Biochemist: The target is the ribosomal silencing factor RsfS from Actinomycetota, and the binder is a nanobody.

Target sequence: MTYRGDPSDTRELALAAAAIAYEKKAEDVVLLDMRGLVDYTDFLVICTGRTPRQTKAISEEIRHRLKKDMGVTPRRVEGEKEGDWILIDALDIVVHVFTPEARDFYRLDRLWREAPLEQFAPSPA

Starting nanobody: QVQLQESGGGLVQPGGSLRLSCAASGSISSFYLMGWYRQPPGKQREWVATILNTGSTSYADSVKGRFAISRDNAKNTVYLQMNDLKPEDTAVYYCNAASPTRSSWGQGTQVTVSS

The predicted pose of the binder on its target:
């Protein structure tokens, strides 16, 4: 199911990216609300793909569907060649797609312990 | 490509302070994060602190309130100010810089806290 929110509502944009990741079988999909804590983005979306092939598939689907469904083209994508850590910078949100080992190593959820953290739960279709 | 060099380690008494420096051979703003790790004698390397390219910081629980990570982009240097040092802070301290496409480590600097 495609998550369709208002792209000017940055929480809805983050939820859309999280839903796409979940549909592509990403694990441990979380949103961190960065508003009021930093100036460079409103939300982080962090998720796990079991292998570099899966992280690449998740990243490609997120980028494709954000553009197709919400008119949002990420400013920058890094790490797709390697696949252990992929960063999608869409200004109002930033998506991190990790393999389990990279996620455990960098521990981004510990970087912003003050940020409200929301575990993504899929909506009924 | 980017080389990191730590300095500022040494022997210090409990309750003392040290400031570690991590000088980079190139721009540190090209890395998503810079961090400090430490390896106590006979133990595995453990995370200490991280600073993002945006300035956001985070710390391990064991050092929060005593250590402060900072950076100077003009000097391509990251610092770790360590206050109220304890014997359990004794370790080799390593600087790390990482982005999704690359990672670099320094060679480490020894910090010894002993009376």
């Amino acid at each position: 199911m495609t998550y369709r929110g208002d792209p000017s509502d940055t929480r809805e944009l983050a939820l859309a990216a999280a839903a796409i990741a979940y549909e592509k079988k990403a694990e441990d999909v979380v949103l961190l609300d960065m508003r009021g804590l930093v100036d460079y983005t409103d939300f982080l979306v962090i998720c796990t793909g079991r292998t570099p092939r899966q992280t690449k598939a998740i990243s490609e689907e997120i980028r494709h569907r954000l553009k197709k469904d919400m008119g949002v083209t990420p400013r920058r994508v890094e790490g797709e060649k390697e696949g252990d850590w992929i960063l999608i910078d869409a200004l109002d949100i930033v998506v991190h797609v990790f393999t389990p080992e990279a996620r455990d190593f960098y521990r981004l959820d510990r970087l912003w312990r003050e940020a409200p953290l929301e575990q993504f739960a899929p909506s009924p279709a | 490509q980017v080389q990191l060099q730590e300095s500022g380690g040494g022997l210090v008494q409990p309750g003392g302070s040290l400031r570690l420096s991590c000088a980079a051979s190139g721009s540190i703003s090209s890395f998503y994060l810079m961090g400090w790790y430490r390896q106590p004698p006979g133990k595995q390397r453990e995370w200490v602190a991280t600073i993002l390219n945006t300035g956001s910081t985070s710390y391990a629980d064991s050092v929060k309130g005593r250590f402060a990570i900072s950076r100077d982009n003009a000097k391509n240097t990251v610092y770790l100010q360590m206050n109220d040092l304890k014997p359990e802070d004794t370790a080799v301290y390593y600087c790390n810089a990482a982005s999704p496409t690359r990672s670099s480590w320094g060679q480490g600097t020894q910090v010894t806290v002993s009376s």

Where do they meet?

Structural biologist: On a patch spanning the target's strand residues E78, W85, L87 and H96, its helical residues from F105 to W112, and nearby loops. Numbering runs sequentially along each chain, not by an antibody scheme. All structures and binding outcomes here are computed, not measured.

Biochemist: Each trial alters the best design so far, the parent sequence. What does S56K+T101S do?

Structural biologist: In the binder, S56 of CDR2 rests on target W112, and T101 of CDR3 grazes target G79 and E82. The pair is predicted to improve binding greatly and becomes the parent sequence. K56 keeps the W112 contact, hydrogen-bonds to the target's L111 backbone and forms a salt bridge with its E114, although binder D61 loses its bridge to target R113. S101 stays peripheral, so lysine is the likelier contributor, but neither substitution is tested alone.

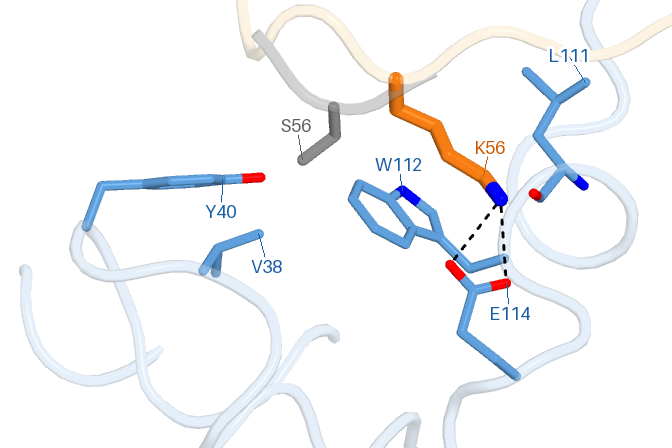
S56K beside target L111, W112 and E114, with the old side chain gray, the new one orange and target residues blue. These views use one predicted model apiece and draw its polar contacts as dashes; only those that persist from model to model count as bonds in the text.

Biochemist: What about T50M+P100T+S101G?

Structural biologist: Binder T50 touches target L111, P100 sits against target E78, W85 and L87, and S101 is marginal. Binding is predicted to be severely impaired. No reliable pose emerges, so contacts cannot explain why.

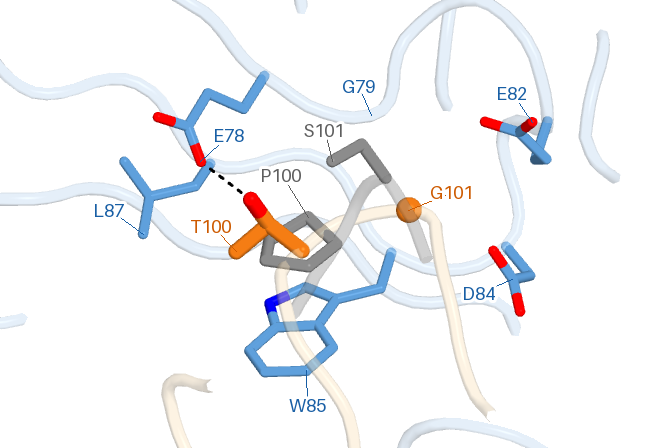
P100T+S101G near target E78, W85 and L87.

Biochemist: And K56I+S101T+S103H?

Structural biologist: K56 bridges to target E114, while S101 skims the region around target E78 and S103 brushes target Y106. This set is predicted to impair binding. I56 meets target V38 and L111, and T101 meets E78, but isoleucine cannot make lysine's salt bridge or hydrogen bond, a plausible cost.

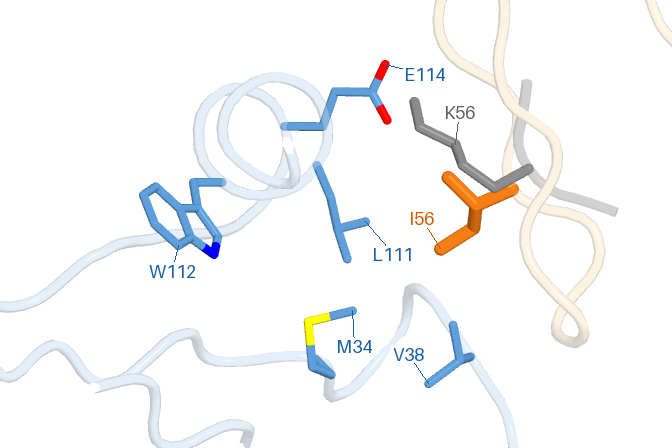
K56I among target V38, L111, W112 and E114.

Biochemist: How does L33W+K56R+N96Q fare?

Structural biologist: L33 leans on target Y106, K56 pairs with target E114, and N96 hardly reaches target F105. The prediction is impaired binding. Yet R56 keeps lysine's interactions, W33 adds target L108 and L111, and Q96 settles against F105. The contacts leave this result unexplained.

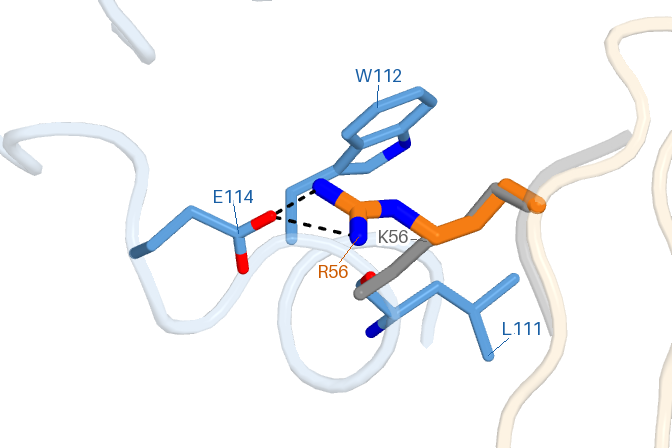
K56R beside target L111, W112 and E114.

Biochemist: What happens with Y32I+S58L?

Structural biologist: Y32, in CDR1, lies against target W85, L87, H96 and L108 and hydrogen-bonds to H96; S58 touches target L111. These substitutions are predicted to impair binding sharply. L58 still meets L111, but I32 retains only W85, suggesting that isoleucine cannot span the surface the aromatic ring covers.

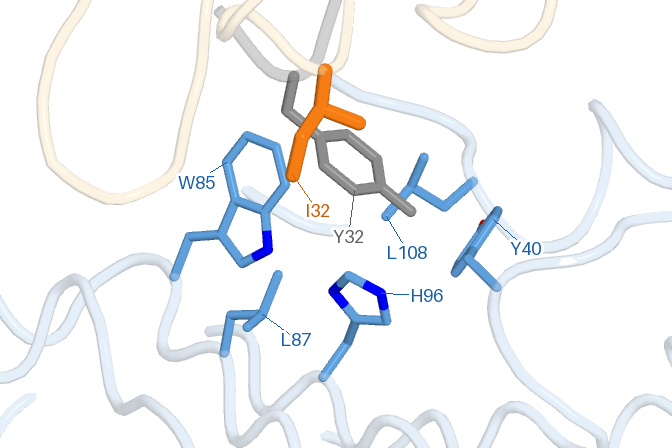
Y32I among target W85, L87, H96 and L108.

Biochemist: And T54P+S58Y?

Structural biologist: T54 rests on target Y40, and S58 on target L111. A large impairment of binding is predicted. Y58 adds packing and a hydrogen bond with target W112, but P54 leaves Y40, and K56 loses both W112 and its bond to the L111 backbone. Rigid proline or bulky tyrosine may displace CDR2.

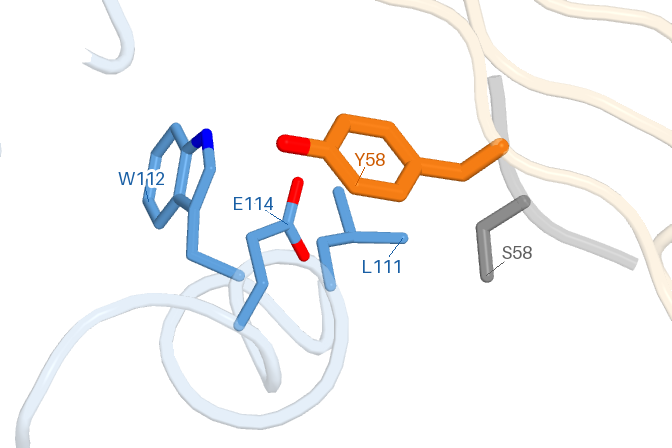
S58Y near target L111, W112 and E114.

Biochemist: What of Y32M+N96S?

Structural biologist: Y32 covers the patch around target W85, and N96 grazes target F105. The pair is predicted to impair binding greatly. S96 remains marginal, and M32, like isoleucine, holds only W85. New contacts from binder L33 and Y37 apparently cannot make up for the missing ring.

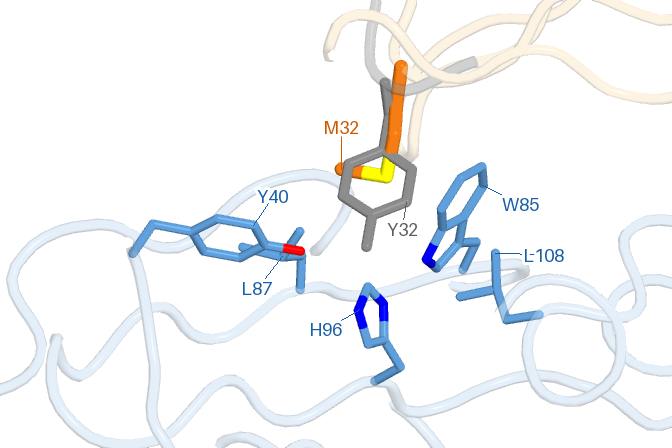
Y32M among target W85, L87, H96 and L108.

Biochemist: How about T54P+G55K+S101T?

Structural biologist: T54 contacts target Y40, G55 has no stable partner, and S101 skims target E78. Predicted binding is heavily impaired. T101 settles on E78, but neither P54 nor K55 engages the target, and K56 loses its hydrogen bond. Adding proline or removing flexible glycine may distort the loop.

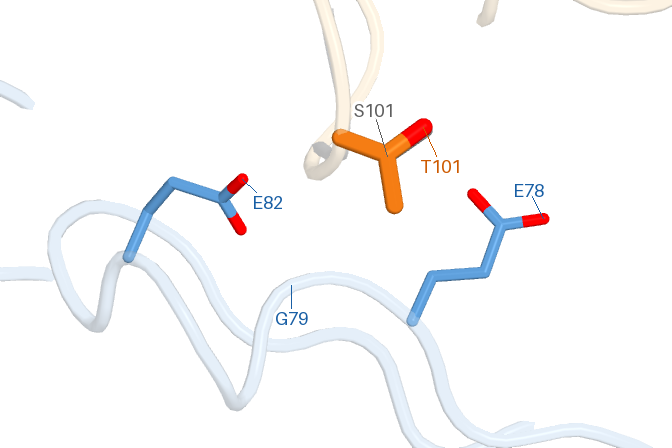
S101T near target E78, G79 and E82.

Biochemist: What does L52V+N96F do?

Structural biologist: L52 nestles against target L111 and W112, while N96 brushes target F105. This is predicted to impair binding. F96 gains nothing, the shorter V52 loses W112, and the hydrogen bonds from binder Y32 and K56 disappear, perhaps because the nanobody sits differently.

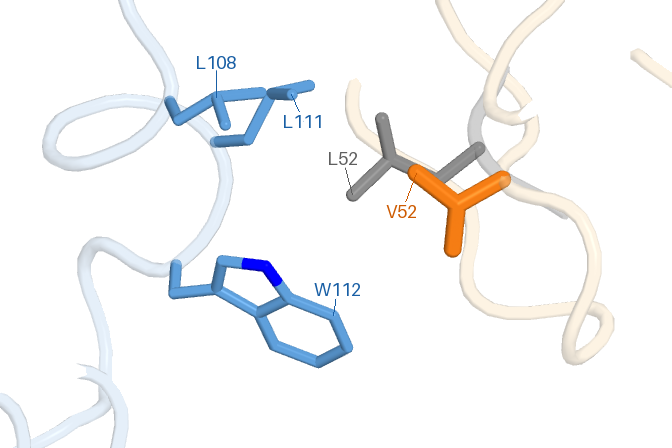
L52V beside target L108, L111 and W112.

Biochemist: And L52M+A98V+P100I?

Structural biologist: L52 meets target L111 and W112, A98 meets target Y106, and P100 lies on the target's strands. Together they are predicted to impair binding severely. The pose is too uncertain to show contacts, though crowding by branched side chains in CDR3 is conceivable.

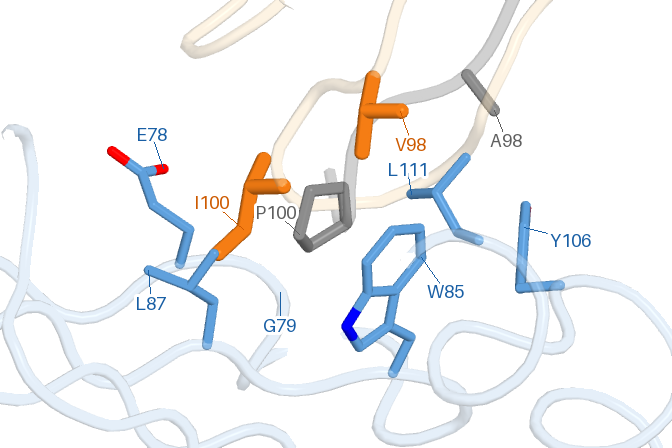
A98V+P100I near target E78, W85, L87 and Y106.

Biochemist: What comes of L52F+T54D?

Structural biologist: L52 sits on target L111 and W112, and T54 on target Y40. Binding is predicted to be impaired. Both new residues keep those partners, but K56 loses its bond to the target backbone. Extra bulk or charge may nudge the loop.

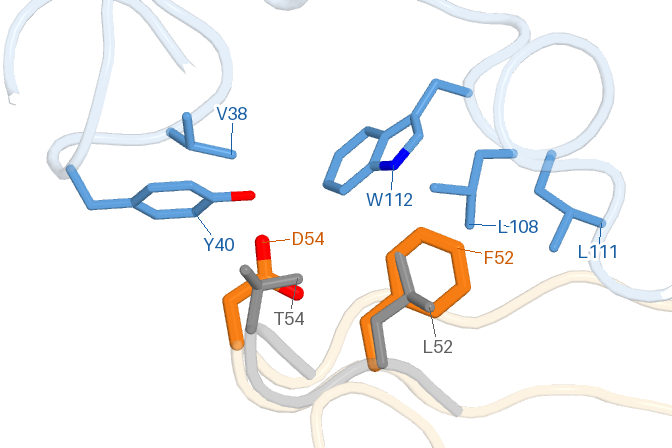
L52F+T54D beside target Y40, L111 and W112.

Biochemist: And Y32P+L33I+K56R?

Structural biologist: Y32 covers the target's W85 patch, L33 touches its Y106, and K56 bridges to its E114. The trio is predicted to impair binding greatly. There is no dependable pose, but the result fits the earlier losses of the Y32 ring.

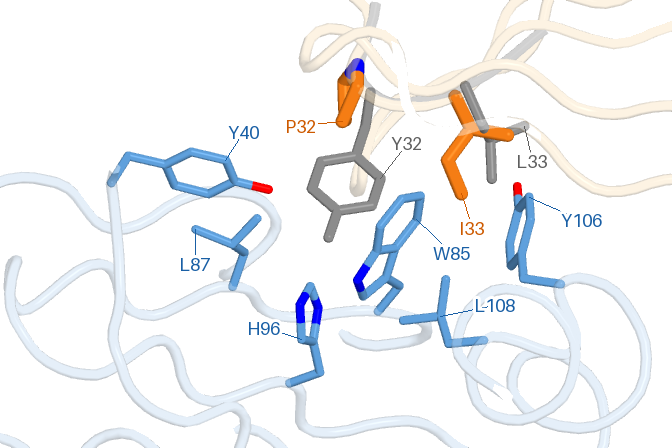
Y32P+L33I among target W85, H96 and Y106.

Biochemist: What about L52P+T54P+P100T?

Structural biologist: L52 and T54 lie against target L111, W112 and Y40, and P100 against the target's strands. Severely impaired binding is predicted. The complex cannot be placed with confidence; two prolines might deform CDR2, though CDR3 changes too.

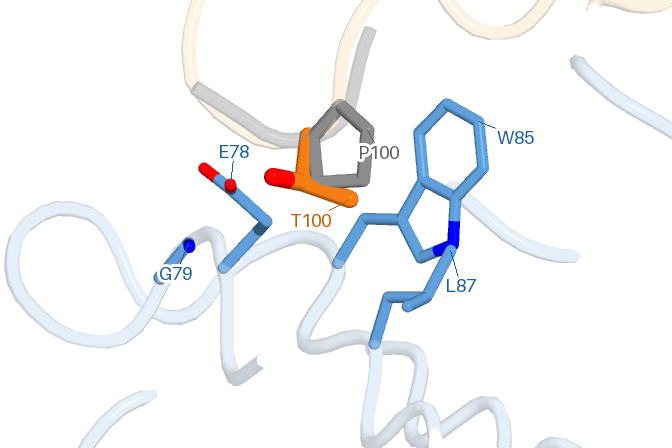
P100T near target E78, W85 and L87.

Biochemist: How does Y32P+A98G+S103T fare?

Structural biologist: Y32 spans the target's W85 patch, while A98 contacts target Y106 and S103 just reaches it. These are predicted to impair binding sharply. No trustworthy pose results, so lost packing from tyrosine and alanine is only a guess.

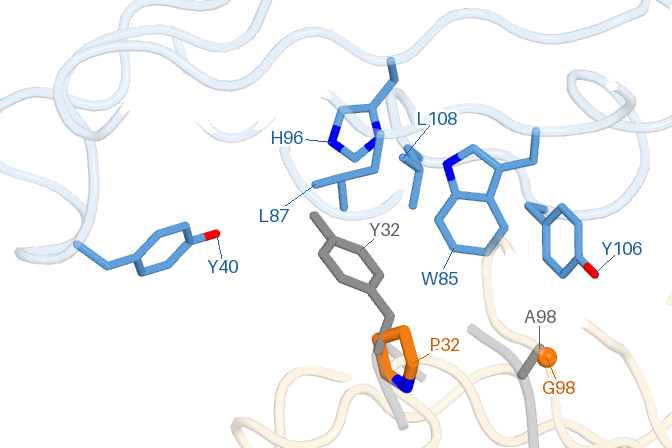
Y32P+A98G among target W85, H96 and Y106.

Biochemist: And K56Y+P100W+S101N?

Structural biologist: K56 pairs with target E114, and P100 rests on target E78, W85 and L87, with S101 at the edge. Predicted binding is greatly impaired. The new contacts are unresolved, but lost charge or tryptophan's bulk could contribute.

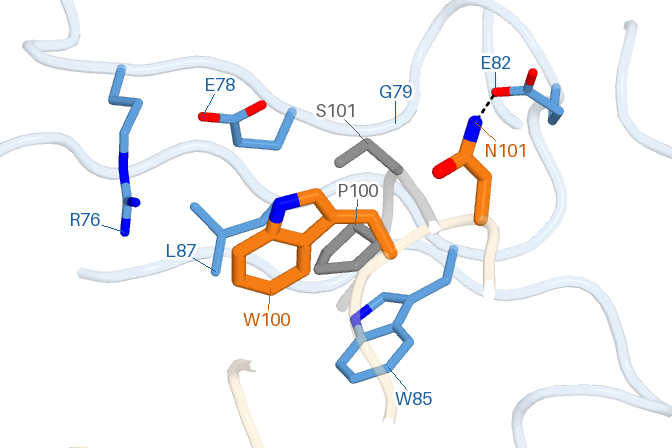
P100W+S101N near target E78, E82, W85 and L87.

Biochemist: What happens with L52W+P100Q?

Structural biologist: L52 touches target L111 and W112, and P100 the target's strands. The pair is predicted to impair binding heavily, again without a credible pose. Every trial replacing P100 ends this way, hinting that its compact ring matters, although it never changes alone.

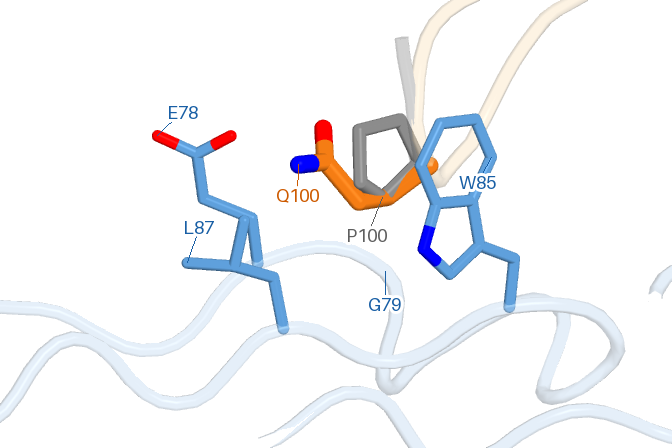
P100Q near target E78, W85 and L87.

Biochemist: What about S58D+R102Q?

Structural biologist: S58 touches target L111, and R102 has no lasting target contact. This is predicted to improve binding, and both substitutions join the parent sequence. D58 forms salt bridges with target R110 and R113, and R110 also meets binder W47 and the Y59 backbone, while Y32 loses its hydrogen bond. Q102 remains unengaged. Matching an acid to two arginines is the likely gain, though removing R102's charge may also matter.

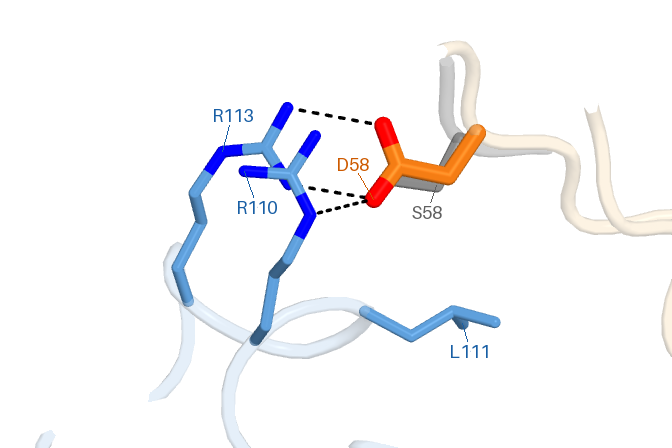
S58D beside target R110, L111 and R113.

Biochemist: And T54V+Y59F+S103K?

Structural biologist: T54 rests on target Y40, the Y59 backbone bonds to target R110, and S103 grazes target Y106. Binding is predicted to improve, so all three are kept. V54 reaches target W112 as well as Y40, F59 preserves the backbone bond, and K103 bridges to target E82 and D84. Nonpolar packing and charge pairing may both help, but their shares cannot be separated.

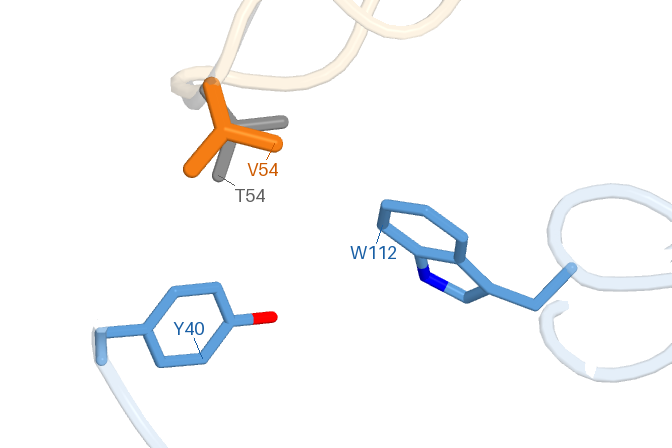
T54V beside target Y40 and W112.

Biochemist: Which design is best overall?

Structural biologist: The one carrying T54V+S56K+S58D+Y59F+T101S+R102Q+S103K, which is predicted to bind far better than the start, with a confidently modelled interface.

Its sequence: QVQLQESGGGLVQPGGSLRLSCAASGSISSFYLMGWYRQPPGKQREWVATILNVGKTDFADSVKGRFAISRDNAKNTVYLQMNDLKPEDTAVYYCNAASPSQKSWGQGTQVTVSS

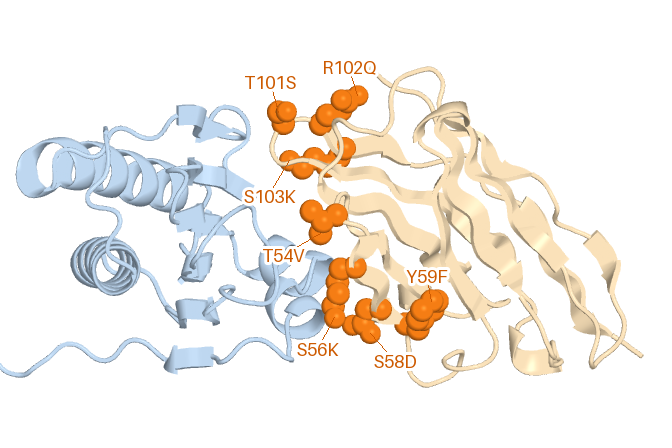
The whole final complex, with the target pale blue, the binder pale orange and side chains that differ from the start as orange spheres.

Biochemist: So what does this target want from a binder?

Structural biologist: The predictions favor a snug, largely nonpolar center ringed by complementary charges. In the center, the binder's aromatic Y32 and compact P100 cover target W85 and L87. L33 and small A98 meet target Y106, framework Y37 and W105 meet target F105, and medium-sized T50, L52 and V54 fit the surface formed by target L111, W112 and Y40.

Around that, they favor lysine at binder position 56 for target E114, aspartate at 58 for target R110 and R113, and lysine at 103 for target E82 and D84. They disfavor designs that replace Y32 or P100, resize L52, put proline in CDR2, or place bulky uncharged residues at 56 or 58. Because substitutions always come in groups, each single-position preference remains an inference.